The target is the single-stranded DNA-binding protein from Oscillospiraceae.

Target sequence: MLSICTLNGRMVDEPRLNEKGKTTSVQFALAVDRPWIGGKKSGCDFFKCVAFGRTAQFICSNFVKGQLVAISGRLQNSSYETTAGEKRYKTEILVNNADFAGGKPATQYADTDDSGLPPYDERM

Starting minibinder: SSLEEKLTDEVLDRIFENYGSEFNYFLQQNPKYSGKMPNIGDWPHEETAEFIRESLKDEDFREFMEGLVEDLQ

Co-folded model of the target and the binder:
Amino acid sequence: MLSICTLNGRMVDEPRLNEKGKTTSVQFALAVDRPWIGGKKSGCDFFKCVAFGRTAQFICSNFVKGQLVAISGRLQNSSYETTAGEKRYKTEILVNNADFAGGKPATQYADTDDSGLPPYDERM
Amino acid sequence: SSLEEKLTDEVLDRIFENYGSEFNYFLQQNPKYSGKMPNIGDWPHEETAEFIRESLKDEDFREFMEGLVEDLQ
Repeated sequence: MLSICTLNGRMVDEPRLNEKGKTTSVQFALAVDRPWIGGKKSGCDFFKCVAFGRTAQFICSNFVKGQLVAISGRLQNSSYETTAGEKRYKTEILVNNADFAGGKPATQYADTDDSGLPPYDERM
Repeated sequence: SSLEEKLTDEVLDRIFENYGSEFNYFLQQNPKYSGKMPNIGDWPHEETAEFIRESLKDEDFREFMEGLVEDLQ
């Protein structure tokens, strides 16, 4: 079934790689500015993201708190039922690809491998 | 064993809250589990907990679970 998420956002916190057993992952949040209303900023939305494997390694090696990142992926659940029988509903973005945002134009990469080019300052 | 004693209902709730995505990924990437329980959210808690306890017989599953418990500390 179709599930596609593509967005630009800023890293809320420093991404930290999690390696337990054979699993490599990162959990992170992106701050995405809302559309301006009447010429004014209207705040931002926060989206929980998760990545695995090489994508997780790429994100943690190349992005820091506050840095703009472009991602694509799909929505997924991490819902579960508690000991007390309460269903906890959680939705997150499974990141399939991440790339630098606001850098030089480049071909789109899965698991970006842009060795030799530093990120540009997206604010300019 | 020590792991079985550490995996209380409270600890399991914390694991699913904090590492549910990693848990589901582990299950989905392992053919041994992907046909039985590919997602922890699909079952009642007691059935999920029983599946976990029975799966501790598997060395890969045990190692993964030990890693999650350590990460909670």

Every structure and binding outcome described here comes from prediction, and none has been measured.

## Variant 1: Y19→K / S21→E / E22→A

With Y19→K / S21→E / E22→A in the binder's first helix, computed binding goes down sharply. In the parent, Y19 is peripheral, S21 rests on target V50 and hydrogen-bonds to target E92, and E22 hydrogen-bonds to target S25 and Q27. The variant has no reliable pose. Glutamate at 21 may repel E92, and alanine cannot supply the bonds of E22, but these effects cannot be separated.

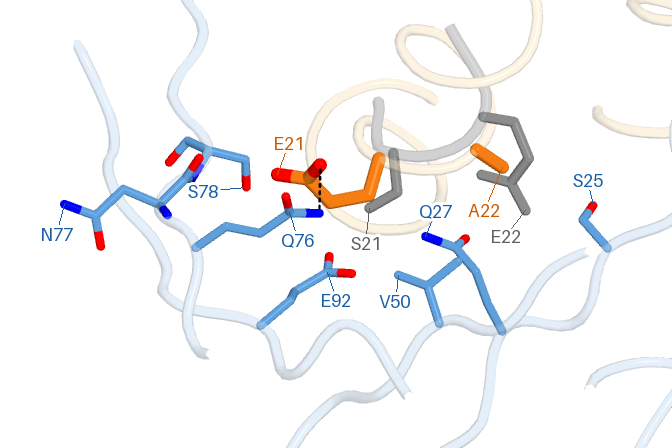
S21→E and E22→A near target S25, Q27, V50 and E92, with old side chains in gray, new ones in orange and target residues in blue. Throughout, dashed lines are the polar contacts of just the one model drawn; the description keeps to bonds found in a majority of the models.

## Variant 2: E22→W / F26→N

The helix 1 pair E22→W / F26→N gives a large predicted loss, and no dependable pose emerges. Tryptophan may be too bulky for the space E22 occupies against target S25 and Q27. Binder F26 only grazes target T23, though its ring might support the binder's own fold.

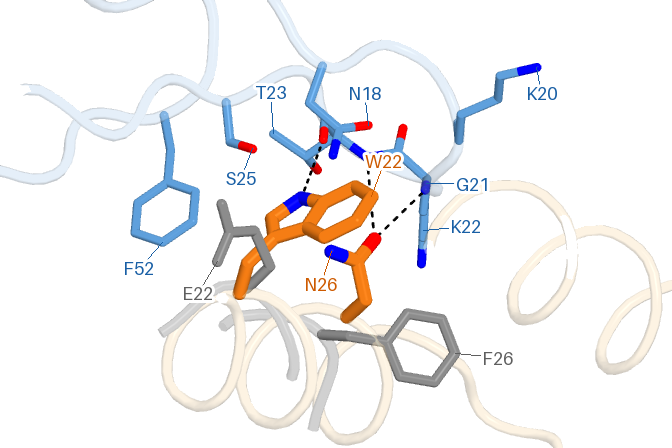
E22→W and F26→N beside target K20, T23, S25 and F52.

## Variant 3: W43→H / H45→F / E46→P

W43→H / H45→F / E46→P, where a loop enters helix 2, is predicted to stabilize the complex. Like the histidine before it, F45 makes a backbone hydrogen bond to target E81 and lies against target T82 and T83, whose methyl groups may suit a nonpolar ring. H43 and P46 only brush E81, although proline can favor the start of a helix.

Backbone bonds from binder D9 to target T83 and from binder G41 to target S79 drop out, so the contacts do not readily explain the gain. All three mutations carry forward into the new parent.

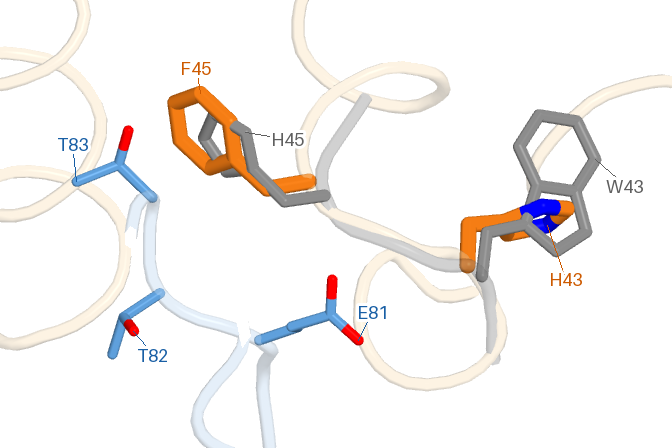
H45→F and W43→H beside target E81, T82 and T83.

## Variant 4: N18→L / Y25→L

The modelled interaction gets much weaker with N18→L / Y25→L, both in helix 1. In the parent, binder N18 bonds through its backbone to target Q27, and Y25 lies against target T23 and F52. Leucine retains that backbone but offers less surface than tyrosine, so losing the ring at 25 is a plausible cause. The variant's pose is too uncertain to check this.

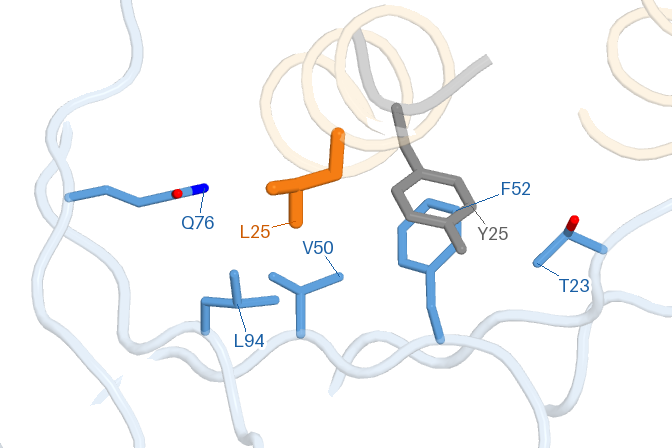
Y25→L near target T23, V50 and F52.

## Variant 5: E17→R / Y19→F / E22→D

E17→R / Y19→F / E22→D is predicted to destabilize the complex severely, leaving no trustworthy pose. The parent's E17, in helix 1, hydrogen-bonds to target Y80 and forms a salt bridge with target K90, so arginine could turn attraction into repulsion. Aspartate at 22 may fall short of target S25 and Q27, while Y19→F removes a hydroxyl from a residue at the rim.

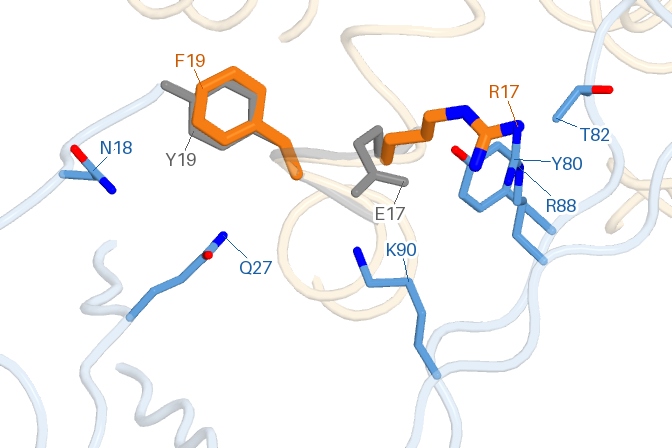
E17→R and Y19→F, laid onto the parent's pose, near target N18, Q27, Y80 and K90.

## Variant 6: F16→L / E17→L / E22→P

Computed binding goes down for F16→L / E17→L / E22→P in helix 1. Both leucines still touch target Y80, but L17 loses the hydrogen bond to it and the salt bridge to target K90. P22 touches target Q27 without the glutamate's hydrogen bonds, and a proline within a helix may strain it. Binder D13 also loosens its hold on target T82 and T83, and new contacts from binder F26 apparently do not compensate.

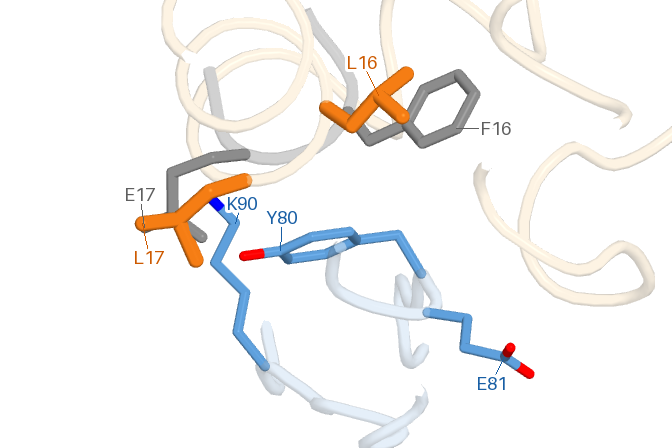
E17→L and F16→L beside target Y80, E81 and K90.

## Variant 7: E22→T / I40→W

A large predicted loss follows E22→T / I40→W. T22 keeps a hydrogen bond to target Q27 and touches target F52, but leaves target S25. In the binder's loop, W40 meets target Y80 as isoleucine did. Meanwhile binder E17 loses its side-chain bonds to target Y80 and K90, and binder S21 leaves target V50. The larger ring may disturb this region, despite a new salt bridge between binder D42 and target K87.

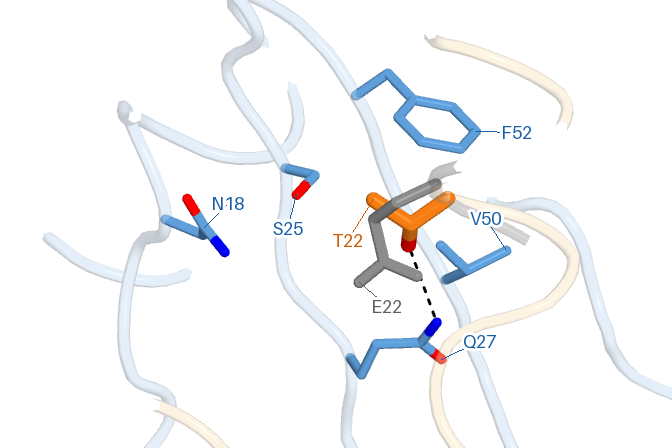
E22→T among target S25, Q27, V50 and F52.

## Variant 8: F16→I / E17→F / F64→W

With F16→I / E17→F / F64→W, the modelled interaction gets far weaker. The parent's F16 and E17 both rest on target Y80, while F64 in helix 3 covers target K20 and T23. The mutations remove a ring, remove a charge and enlarge another ring. Any of these could matter, and the variant yields no credible pose to distinguish them.

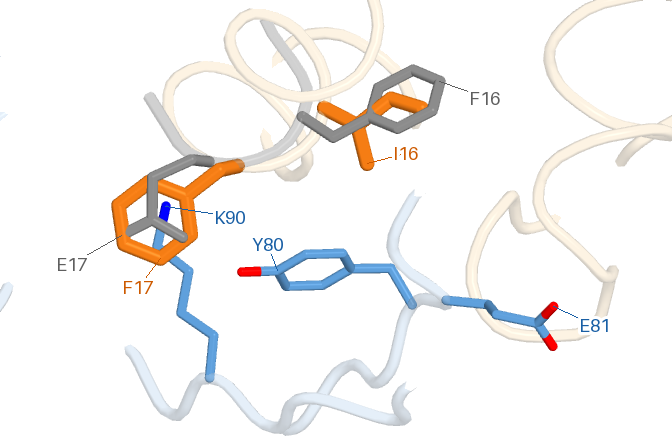
E17→F and F16→I near target Y80, E81 and K90.

## Variant 9: D13→E / T48→V

D13→E / T48→V brings a predicted gain. In helix 1, E13 keeps the aspartate's packing on target T82 and T83 and its hydrogen bond to the T83 backbone. It also bonds to the T83 side chain, perhaps thanks to its longer reach. V48 in helix 2 has no lasting contact with the target, so any contribution is probably indirect.

Binder F45 now packs against target E81, while the salt bridge from binder E17 to target K90 and the contact of binder I40 with target Y80 lapse. Both mutations join the parent.

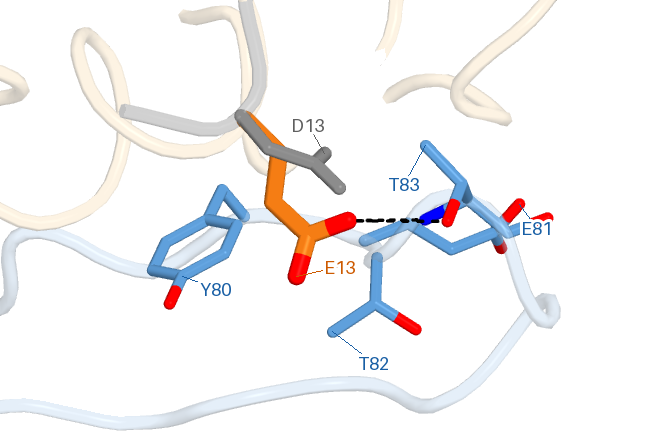
D13→E beside target Y80, E81, T82 and T83.

## Variant 10: F26→H / F64→Q

Computed binding goes down steeply with F26→H / F64→Q. Position 26 stays at the fringe of target T23. In helix 3, F64 packs against target K20, whereas Q64 only skims target K20, G21 and K22. A lysine's long hydrocarbon stem can be a good partner for a ring, and making both phenylalanines polar may also loosen the binder's core.

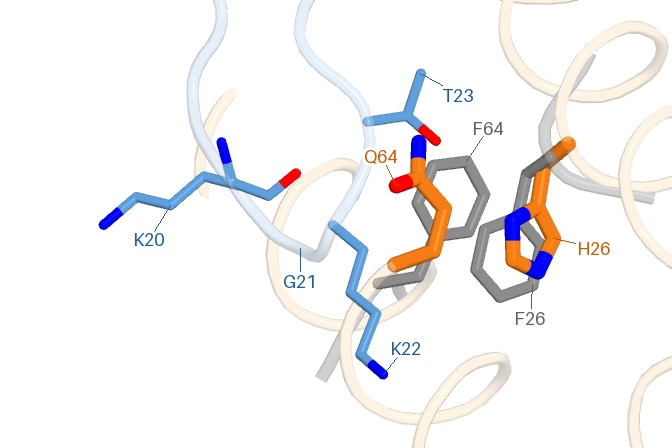
F64→Q and F26→H near target K20, G21, K22 and T23.

## Variant 11: D9→N / Y25→R

The helix 1 mutations D9→N / Y25→R are predicted to destabilize the complex. Residue 9 hardly reaches target T83 in either form. R25 still lies on target F52 but gives up target T23, suggesting that a flexible, charged chain covers this patch less well than tyrosine. Helix 3 contacts change too: binder F64 moves from target K20 to G21, and binder E70 gains a salt bridge to K20.

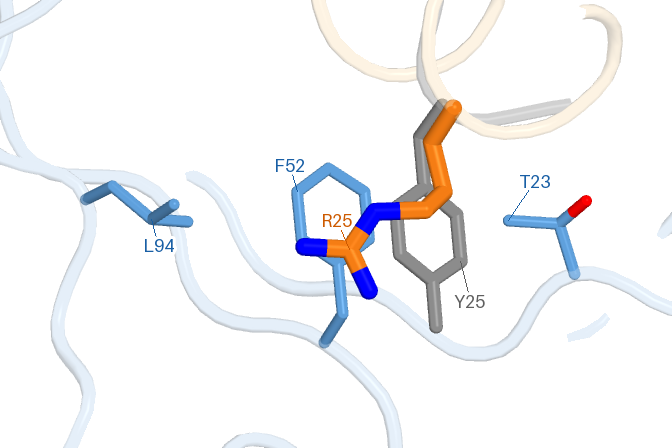
Y25→R beside target T23, F52 and L94.

## Variant 12: E22→I / L68→F

With E22→I / L68→F, the modelled interaction gets stronger. In the current parent, E22 hydrogen-bonds to target Q27 and touches it and target F52. Isoleucine gives up the bond but packs across target S25, Q27 and F52, which suggests that nonpolar fit can replace hydrogen bonding here. In helix 3, F68 takes over the leucine's contact with target K20 and offers it a flat face.

Binder S21 stops packing on target V50, as does binder D71 on target K20. Neither mutation is tested alone, and the two enter the parent together.

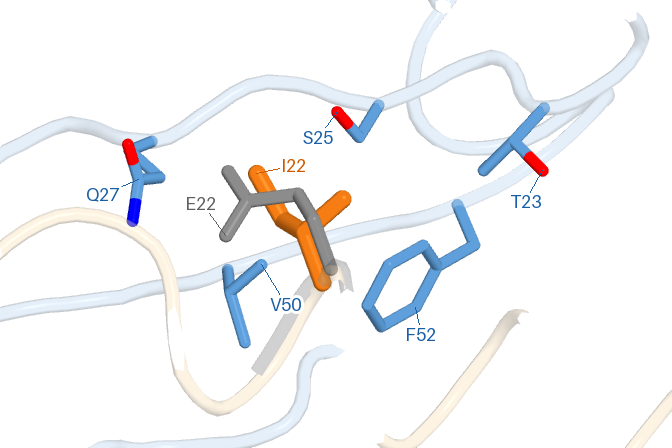
E22→I among target T23, S25, Q27, V50 and F52.

## Variant 13: E13→S / F26→K

E13→S / F26→K in helix 1 produces a large predicted loss. The short serine forfeits the packing and hydrogen bonds of E13 at target T82 and T83. K26 looks productive, bonding to the target backbone at N18, K20 and T23 and to the side chains of target N18 and S25. Yet packing is lost from binder Y25, F45 and F68. New polar bonds may not repay these losses, especially as burying a lysine means stripping away its water.

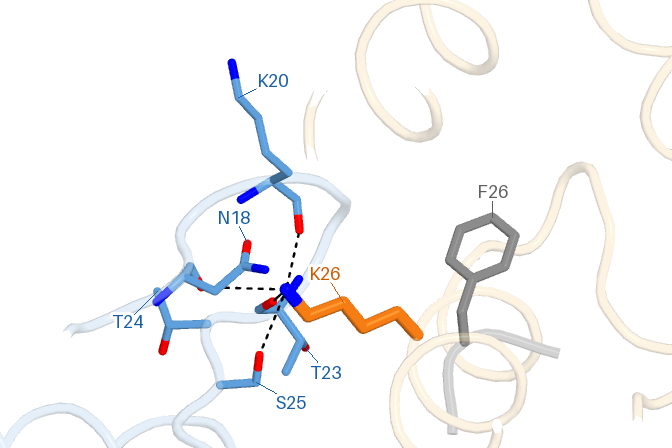
F26→K among target N18, K20, T23, T24 and S25.

## Variant 14: S21→N / F26→M

Computed binding goes down with S21→N / F26→M in helix 1. N21 keeps the hydrogen bond to target E92 and adds one to target Q27. M26 packs on target K20 and T23, where phenylalanine made only glancing contact, and binder I40 returns to target Y80. These contacts do not account for the result, but they show that a busier interface need not be predicted to bind better.

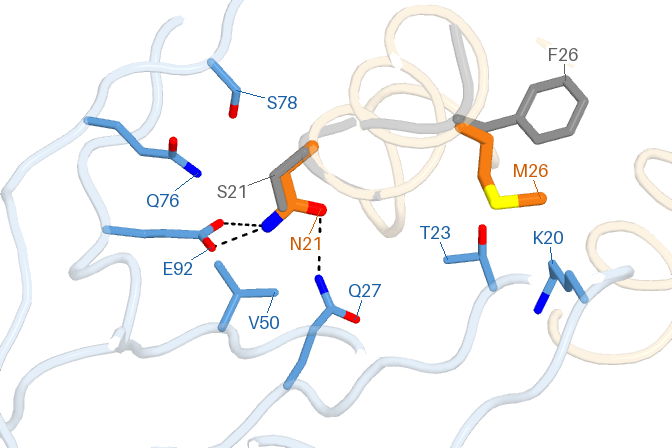
S21→N and F26→M near target K20, T23, Q27 and E92.

## Variant 15: E17→L / G41→D / E63→H

The modelled interaction gets weaker for E17→L / G41→D / E63→H. L17 preserves the parent's packing on target Y80 and backbone bond to target K90. In the loop, the parent's G41 again pairs backbone to backbone with target S79. D41 replaces that pairing with bonds involving side chains and rests on target S78 and S79. In helix 3, H63 largely withdraws from target G21. Glycine may allow a closer backbone approach, but its role is not isolated.

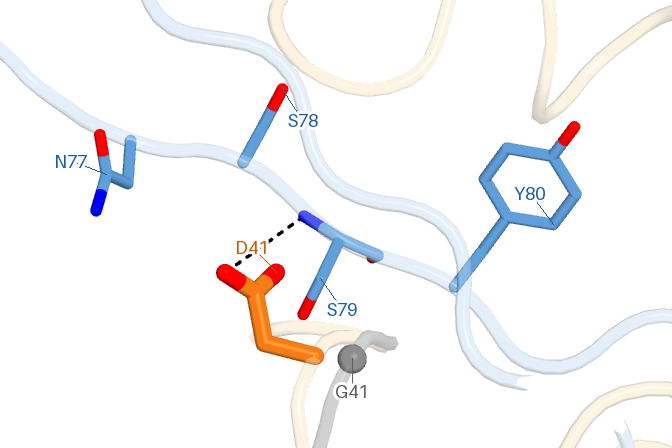
G41→D beside target N77, S78, S79 and Y80.

## Variant 16: F45→K / G67→F

F45→K / G67→F is predicted to destabilize the complex greatly. In helix 2, K45 still touches target E81 but forms no salt bridge, and it loses both the backbone bond there and the packing on target T82 and T83. In helix 3, F67 reaches target N18 and K20 from a position that was almost out of contact.

The pose shifts, with binder F64 and F68 leaving target K20 and binder I22 leaving target F52. The added ring may crowd its neighbors out.

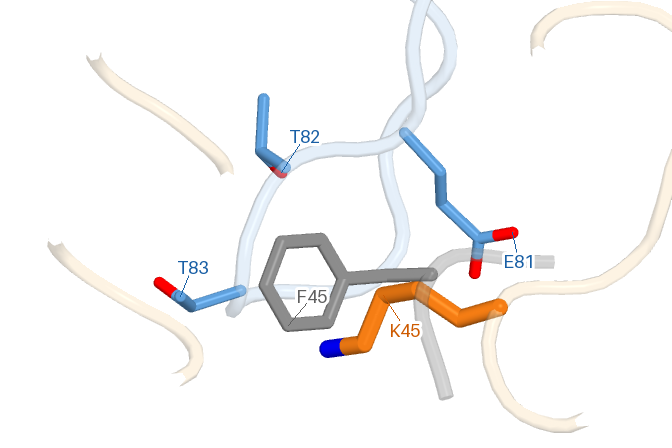
F45→K beside target E81, T82 and T83.

## Variant 17: F16→H / Y19→I / D71→F

Computed binding goes far down with F16→H / Y19→I / D71→F, and the binder cannot be placed reliably. In the parent, D71 in helix 3 hydrogen-bonds to target N18 and forms a salt bridge with target K20, and phenylalanine can do neither. Histidine also gives target Y80 a more polar partner than F16. Y19 has little direct contact to lose, though it may help shape the binder.

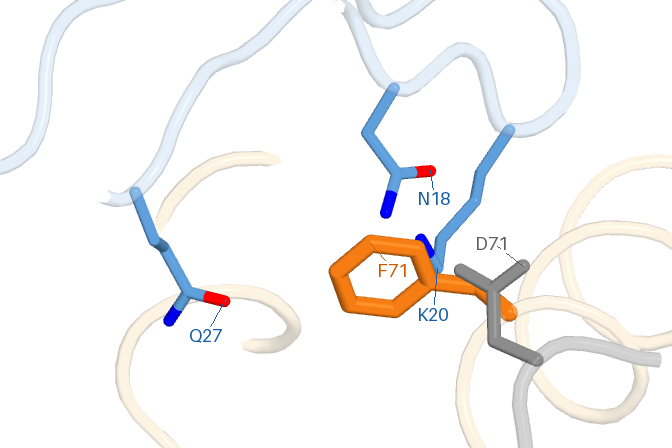
D71→F, laid onto the parent's pose, near target N18, K20 and Q27.

## What this target wants

The best design is variant 12, which carries D13→E / E22→I / W43→H / H45→F / E46→P / T48→V / L68→F. Its predicted binding is far stronger than that of the starting design, and its interface is modelled with confidence.

Final sequence: SSLEEKLTDEVLERIFENYGSIFNYFLQQNPKYSGKMPNIGDHPFPEVAEFIRESLKDEDFREFMEGFVEDLQ

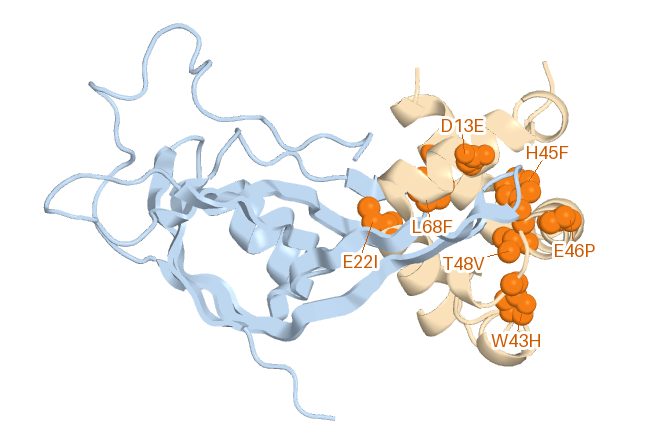
The whole final complex, with the target in pale blue, the binder in pale orange and side chains that differ from the start as orange spheres.

Because mutations come in groups, the preferences at single positions are inferences. Along the target's strands, the predictions favor a helix 1 that presents F16 and E17 to target Y80, a small polar S21 to target E92, a branched nonpolar I22 to target S25, Q27 and F52, and an aromatic Y25 to target T23 and F52. Backbone bonds from binder E17 to target K90 and from binder N18 to target Q27 complete this surface.

Around target E81, T82 and T83, they favor a long hydrogen-bonding glutamate at binder position 13 and a nonpolar ring at 45, with glycine at 41 pairing with target S79. Around target K20, they favor the rings of binder F64 and F68 for packing and D71 for the charge, with binder E63 resting on target G21.

The predictions argue against a positive charge at binder positions 17, 25, 26 or 45, an acid at 21, a short side chain at 13, and added bulk at 40 or 67. They also favor keeping F26, since every variant that replaces it shows a predicted loss, even when the new residue touches more of the target.